A tyrosine on a helix of the target, a Bacillaceae phospholipase, lay at the heart of the site, where all three heavy-chain CDRs of an antibody Fv met it. The structures and the direction of every change in binding came from computation, and none was checked by experiment.

Target sequence: MPRKRKDRRIRRPGFCVFPGYRYCGPGCSGPGEPINAVDAACRAHDECYRIKKDYCACDRAFLKRLKKLQTPETQEGRHAHTLYQYMKVQKTFTCF

Starting Fv: VH: DVQLVESGGGLVQPGGSRKLSCAASGFTSGFYFDHWVRQAPEKGLEWVAYIARTTGRAYYADTVKGRFTISRDNPKNTLFLQMTSLRSEDTAMYYCARAPFDEETGYLSDYVWGAGTTVTVSS VL: DIQLTQSPASLAVSLGQRVTISCRASESLYKDGNNYLQWYQQKPGQPPKLLIYAASKLASGVPARFSGSGSGTDFSLNIHPVEEDDIAMYFCQQLAKPPLTFGGGTKLEIK

Binder residues carry the prefix VH or VL, and target residues carry none. Numbering runs sequentially along each chain and follows no antibody scheme.

That tyrosine, Y86, lay against VH F31, VH F33, VH T54 and VH F101. Further along the target, F93 met VH Y50, VH Y59 and CDR-L3, which also reached the terminal F96. Polar contacts included a hydrogen bond from VH Y50 to Q90 and a salt bridge from VL D32 to K91. Each design was made from, and compared with, the best so far, called the incumbent.

The first design combined VH F31Y, VH H35K, VH G106D and VL L100I, and was predicted to destabilize the complex greatly. VH F31 had nestled among V17, F18, T82, L83 and Y86, and VL L100 against F93, while the other positions made little contact. No reliable pose emerged. A hydroxyl in that largely apolar pocket may have been costly, but so may the new charges.

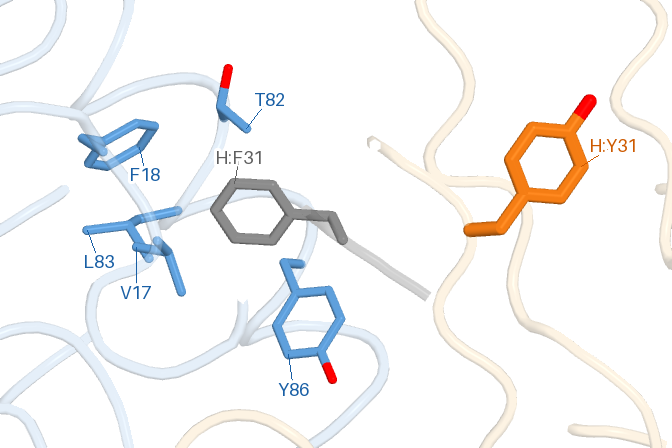
VH F31Y laid onto the earlier pose, with the old side chain gray, the new one orange, and target V17, F18, T82, L83 and Y86 blue. The close-ups each come from a single predicted structure, whose polar contacts are dashed; the text counts only contacts that most of the models share.

Together, VH Y32T, VH F101I, VL A96F and VL L100E were predicted to destabilize the complex severely. VH Y32 had made a backbone hydrogen bond to Y86, and VH F101 had covered Q85 and Y86. The variant could not be placed with confidence, so lost aromatic packing and a carboxylate beside F93 were only possible causes.

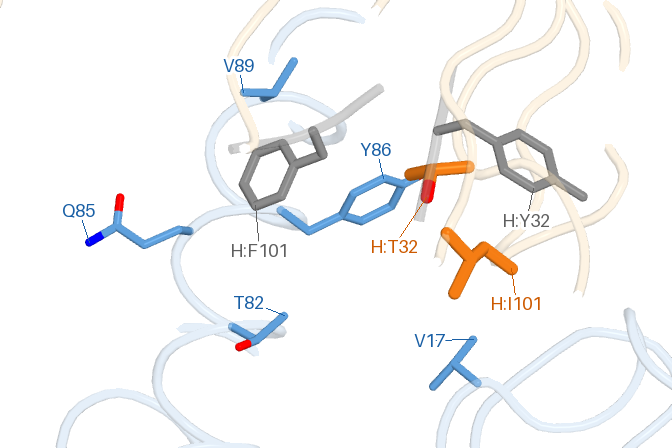
VH F101I and VH Y32T laid onto the earlier pose, near target V17, T82, Q85, Y86 and V89.

VL K31Y, in CDR-L1, was predicted to stabilize the complex and became part of the incumbent. The lysine had no steady partner, whereas the tyrosine rested against F96, probably giving that terminal ring a better hydrophobic neighbor. Elsewhere, VH R53 gained packing with V17 and Y86, and VH Y32 lost its backbone hydrogen bond.

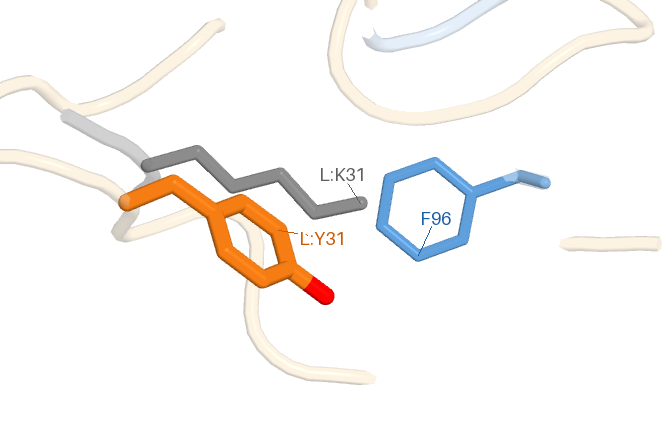
VL K31Y beside target F96.

A design carrying VH F33Q, VH T54R, VH G56V and VH R57L was predicted to destabilize the complex sharply. VH F33 had contacted Y86 and V89, VH T54 had touched Y86 and M87, and VH R57 had lain along Y49 and Y55. The new arrangement was uncertain, though glutamine and arginine seemed poor matches for the hydrophobic surface around Y86.

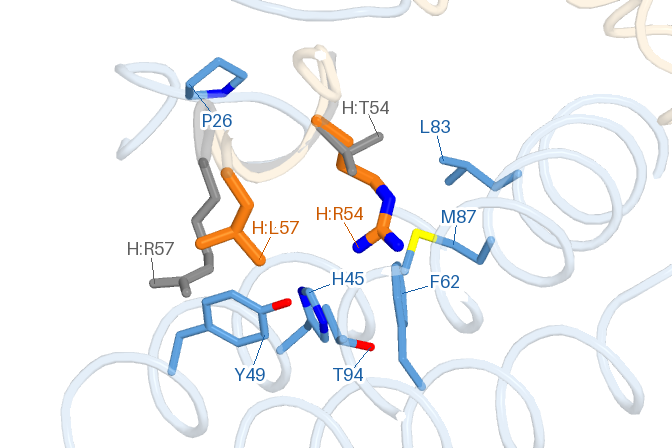
VH T54R and VH R57L laid onto the earlier pose, with target residues including P26, Y49, L83 and M87.

On its own, VH F33W in CDR-H1 was predicted to destabilize the complex. Tryptophan kept the contacts with Y86 and V89 and reached Q90, while VL Y36 gained contact with V89. These additions did not explain the result; the larger ring may simply have fitted less comfortably against the helix.

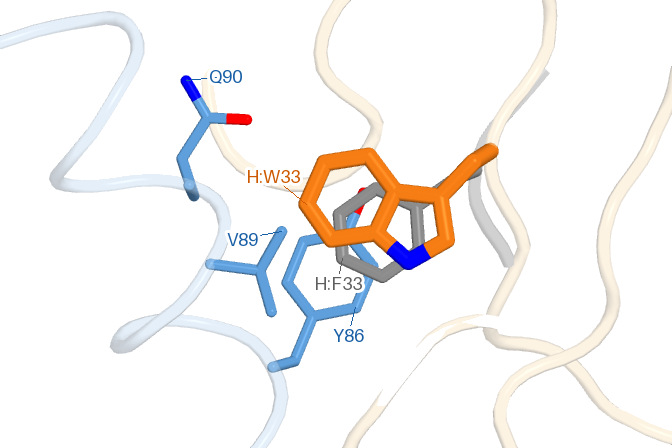
VH F33W beside target Y86, V89 and Q90.

Pairing VH Y107Q with VL P98F was predicted to destabilize the complex greatly. VH Y107 had no persistent target contact in this incumbent, while VL P98 sat against T92 and F93. With no dependable pose, a change in CDR-H3 support could not be distinguished from crowding or reshaping of CDR-L3.

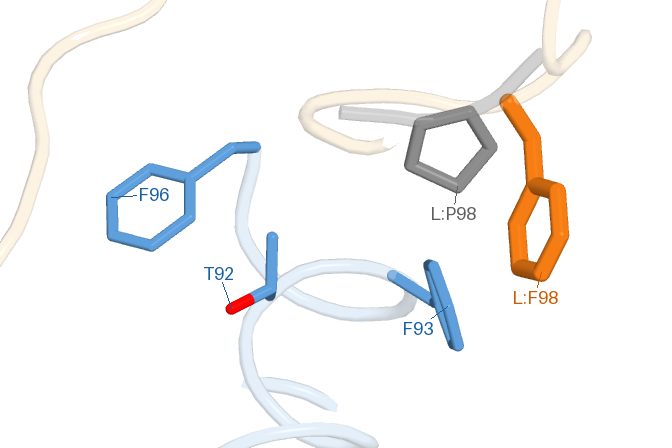
VL P98F near target T92, F93 and F96.

The CDR-H3 substitution VH G106H was predicted to destabilize the complex. Glycine had only grazed H81, T82 and Q85, and histidine settled against Q85. VH Y32 regained its backbone hydrogen bond and VL D32 met K88, but VH R53 lost its packing with V17 and Y86. Filling this space may have shifted the fit elsewhere.

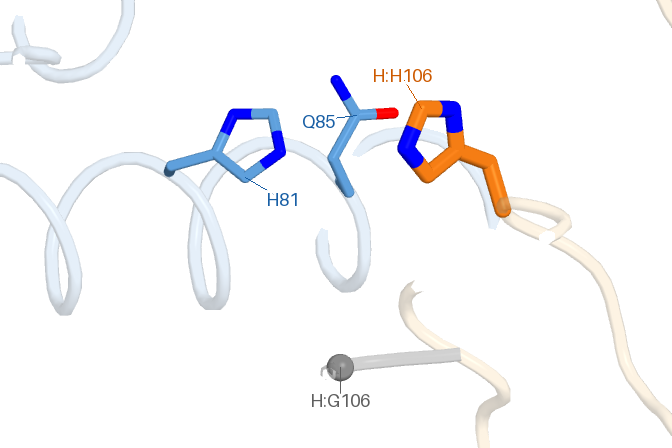
VH G106H near target H81 and Q85, with the old binder laid onto the new pose.

In CDR-H2, VH T55R was predicted to destabilize the complex. Arginine retained the contact with Y49 and formed a salt bridge with D46. However, VH Y50 lost its hydrogen bond to Q90, and VH R53 its packing with V17 and Y86. The charge pair apparently did not repay the cost of accommodating a long side chain.

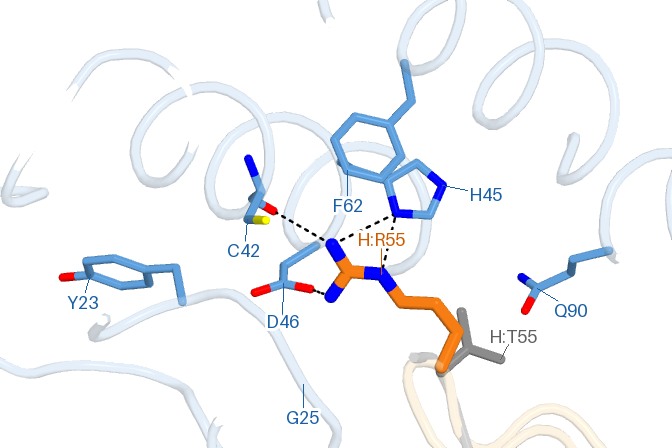
VH T55R among target residues including H45, D46, F62 and Q90.

VH F31Y with VH Y50I was predicted to destabilize the complex severely. VH F31 had filled the pocket by V17 and F18, and VH Y50 had hydrogen-bonded to Y86 and Q90 while touching F93. No trustworthy pose resulted. An isoleucine side chain cannot make those bonds, so VH F31Y could not be blamed alone, despite appearing in an earlier large setback.

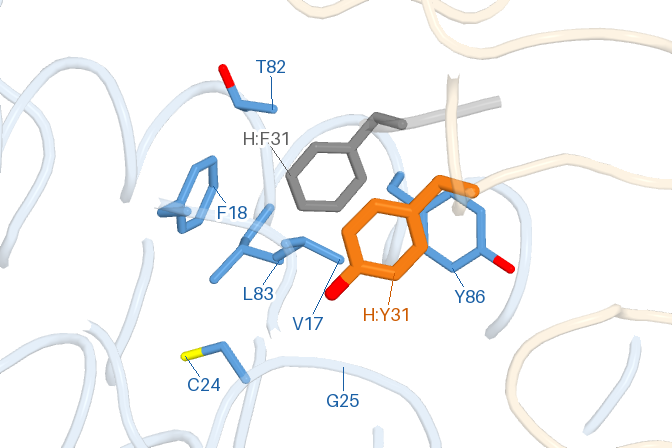
VH F31Y among target residues including V17, F18, L83 and Y86.

The combination of VH D110S, VL A96L, VL K97R and VL P98L was predicted to stabilize the complex, and all four were carried forward. Where alanine had only brushed the target, VL L96 lay against F96 and made a backbone hydrogen bond to T92. VL R97 and VL L98 maintained contact with F96 and F93 respectively, and VH S110 had no steady partner. F93 gained VH F33 as a neighbor but lost VH Y59 and VL L100, while hydrogen bonds formed from VL Y31 to K91 and from the VH Y32 backbone to Y86. Fuller coverage of the target's aromatic end was a plausible cause, though no substitution was isolated.

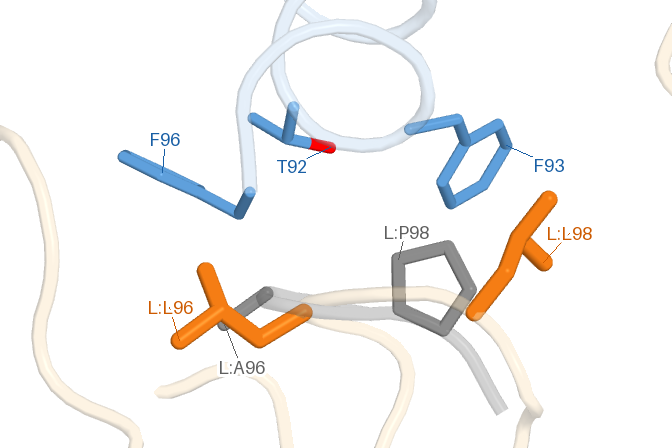
VL A96L and VL P98L beside target T92, F93 and F96.

Against this incumbent, VH G30P plus VH F33W was predicted to destabilize the complex. Proline added a contact with V17. Tryptophan held Y86 and V89 but lost phenylalanine's contact with F93, which VL L100 picked up. The result agreed with that of VH F33W alone and left the proline's effect unknown.

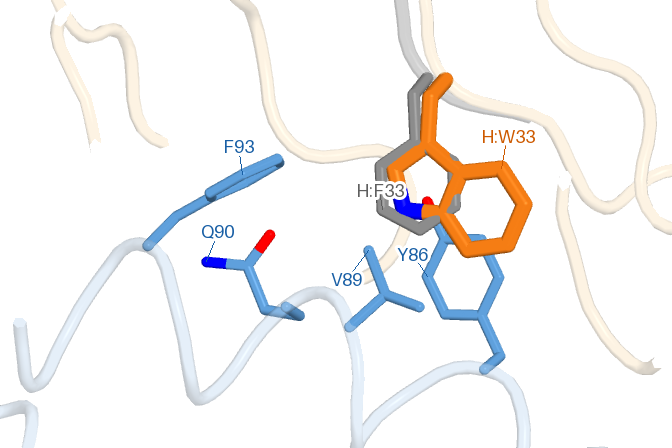
VH F33W near target Y86, V89, Q90 and F93.

VH T55G was predicted to destabilize the complex greatly. Removing the side chain ended the contact with Y49. Neighboring VH T54 also came away from Y86 and M87, and VH Y50 lost packing with Q90, despite new contacts at P26 and F93. The compact, branched threonine probably held CDR-H2 in a shape that neither flexible glycine nor long arginine preserved.

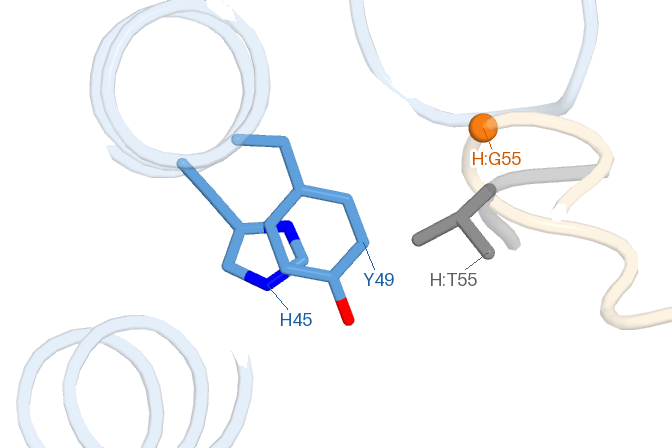
VH T55G beside target H45 and Y49.

Introducing VH F101R and VL Y31G was predicted to destabilize the complex sharply. VH F101 had covered Q85 and Y86, while VL Y31 had bonded to K91 and leaned on T92 and F96. The variant's placement was unresolved, but losing aromatic rings at separate parts of the interface offered a likely explanation.

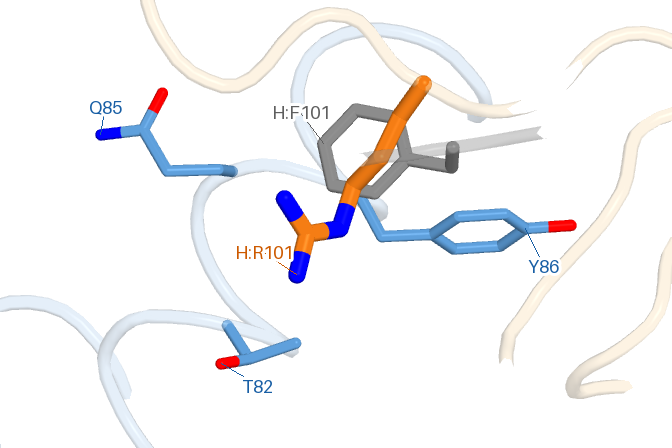
VH F101R laid onto the earlier pose, near target T82, Q85 and Y86.

A design with VH Y59H and VL Y31D was predicted to destabilize the complex. Histidine lost the tyrosine's hydrogen bond to Q90 and scarcely reached F93. Aspartate made a salt bridge with K91 but gave up the packing against T92 and F96, and VH E103 lost a hydrogen bond to T82. Again, a new charge pair seemed insufficient to offset the losses.

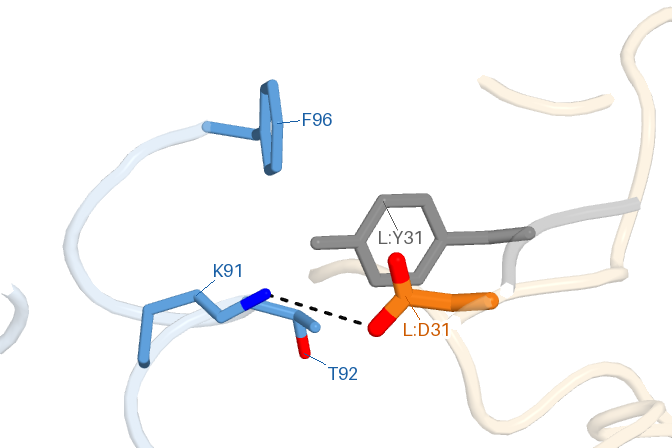
VL Y31D beside target K91, T92 and F96.

VH Y32R, VH F33V, VH Y107H and VL L95I were jointly predicted to destabilize the complex. VH R32 lacked the backbone bond to Y86, VH V33 only skimmed Y86 and V89, and VH H107 lost the contacts that tyrosine had by now made with V89 and F93. VL I95 stayed marginal. Q90 also lost its hydrogen bonds from VH Y50 and VH Y59, suggesting a looser fit along the helix.

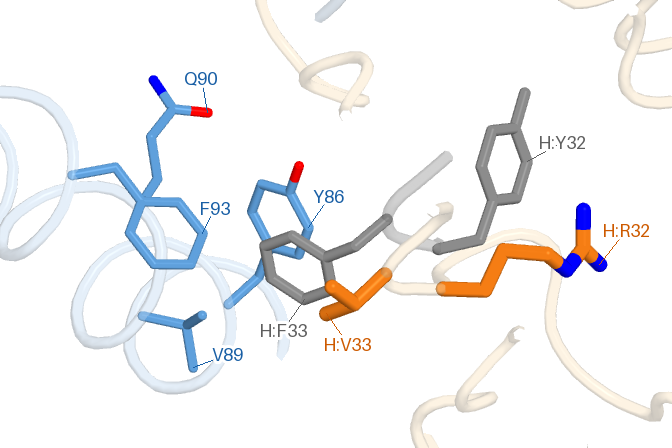
VH F33V and VH Y32R near target Y86, V89, Q90 and F93.

Combining VH Y59F, VL Y31D, VL L96V and VL L98M was predicted to destabilize the complex severely. These substitutions removed the hydroxyl that had bonded to Q90 and altered the VL side chains around T92, F93 and F96. No convincing pose was obtained, so thinner coverage of F96 remained a conjecture.

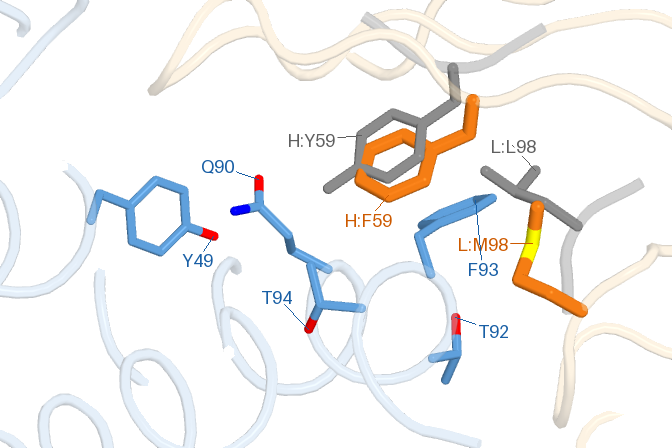
VH Y59F and VL L98M near target Y49, Q90, T92, F93 and T94.

VH T54V with VL L96I was predicted to stabilize the complex, and both were kept. Valine preserved the contacts with Y86 and M87, and isoleucine preserved both the F96 contact and the backbone bond to T92. VH Y59 lost its bond to Q90, so the contacts did not explain the gain. Exchanging a hydroxyl for a methyl beside M87 may have made burial easier, but neither substitution was tested alone.

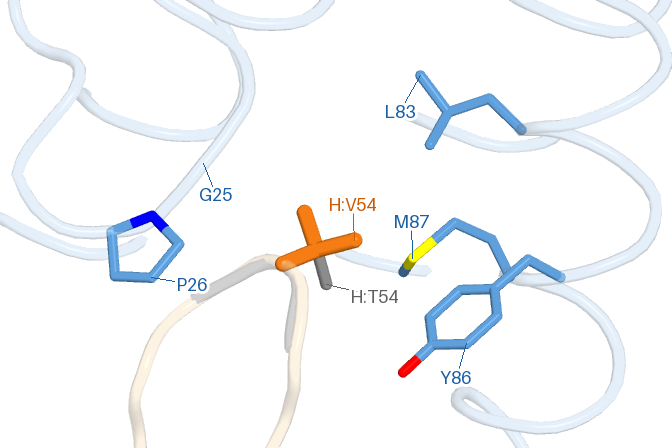
VH T54V among target G25, P26, L83, Y86 and M87.

This design was the best overall, with a confidently modelled interface and a complex predicted to be far more stable than the starting one. It carried VH T54V, VH D110S, VL K31Y, VL A96I, VL K97R and VL P98L.

Final Fv: VH: DVQLVESGGGLVQPGGSRKLSCAASGFTSGFYFDHWVRQAPEKGLEWVAYIARVTGRAYYADTVKGRFTISRDNPKNTLFLQMTSLRSEDTAMYYCARAPFDEETGYLSSYVWGAGTTVTVSS VL: DIQLTQSPASLAVSLGQRVTISCRASESLYYDGNNYLQWYQQKPGQPPKLLIYAASKLASGVPARFSGSGSGTDFSLNIHPVEEDDIAMYFCQQLIRLPLTFGGGTKLEIK

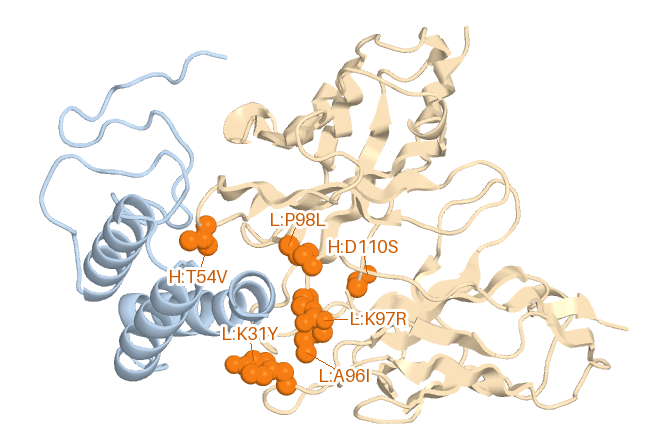
The whole final complex, with the target pale blue, the binder pale orange and side chains that differ from the start as orange spheres.

The predictions favored close hydrophobic coverage of two target patches. Around Y86, that meant phenylalanines at VH 31, VH 33 and VH 101, with compact, branched side chains in CDR-H2: valine at VH 54 by M87 and threonine at VH 55 by Y49. Around F93 and F96, it meant tyrosine at VL 31, isoleucine at VL 96 and leucine at VL 98, alongside arginine at VL 97. VH Y50 joined the patches by bonding to Q90 and touching F93.

Single substitutions supported the preferences at VL 31, VH 33, VH 55 and VH 106; the rest depended on grouped changes. The predictions disfavored tryptophan at VH 33, glycine or arginine at VH 55, histidine in place of VH G106, and designs that removed aromatic contacts or gained a salt bridge at the expense of existing packing.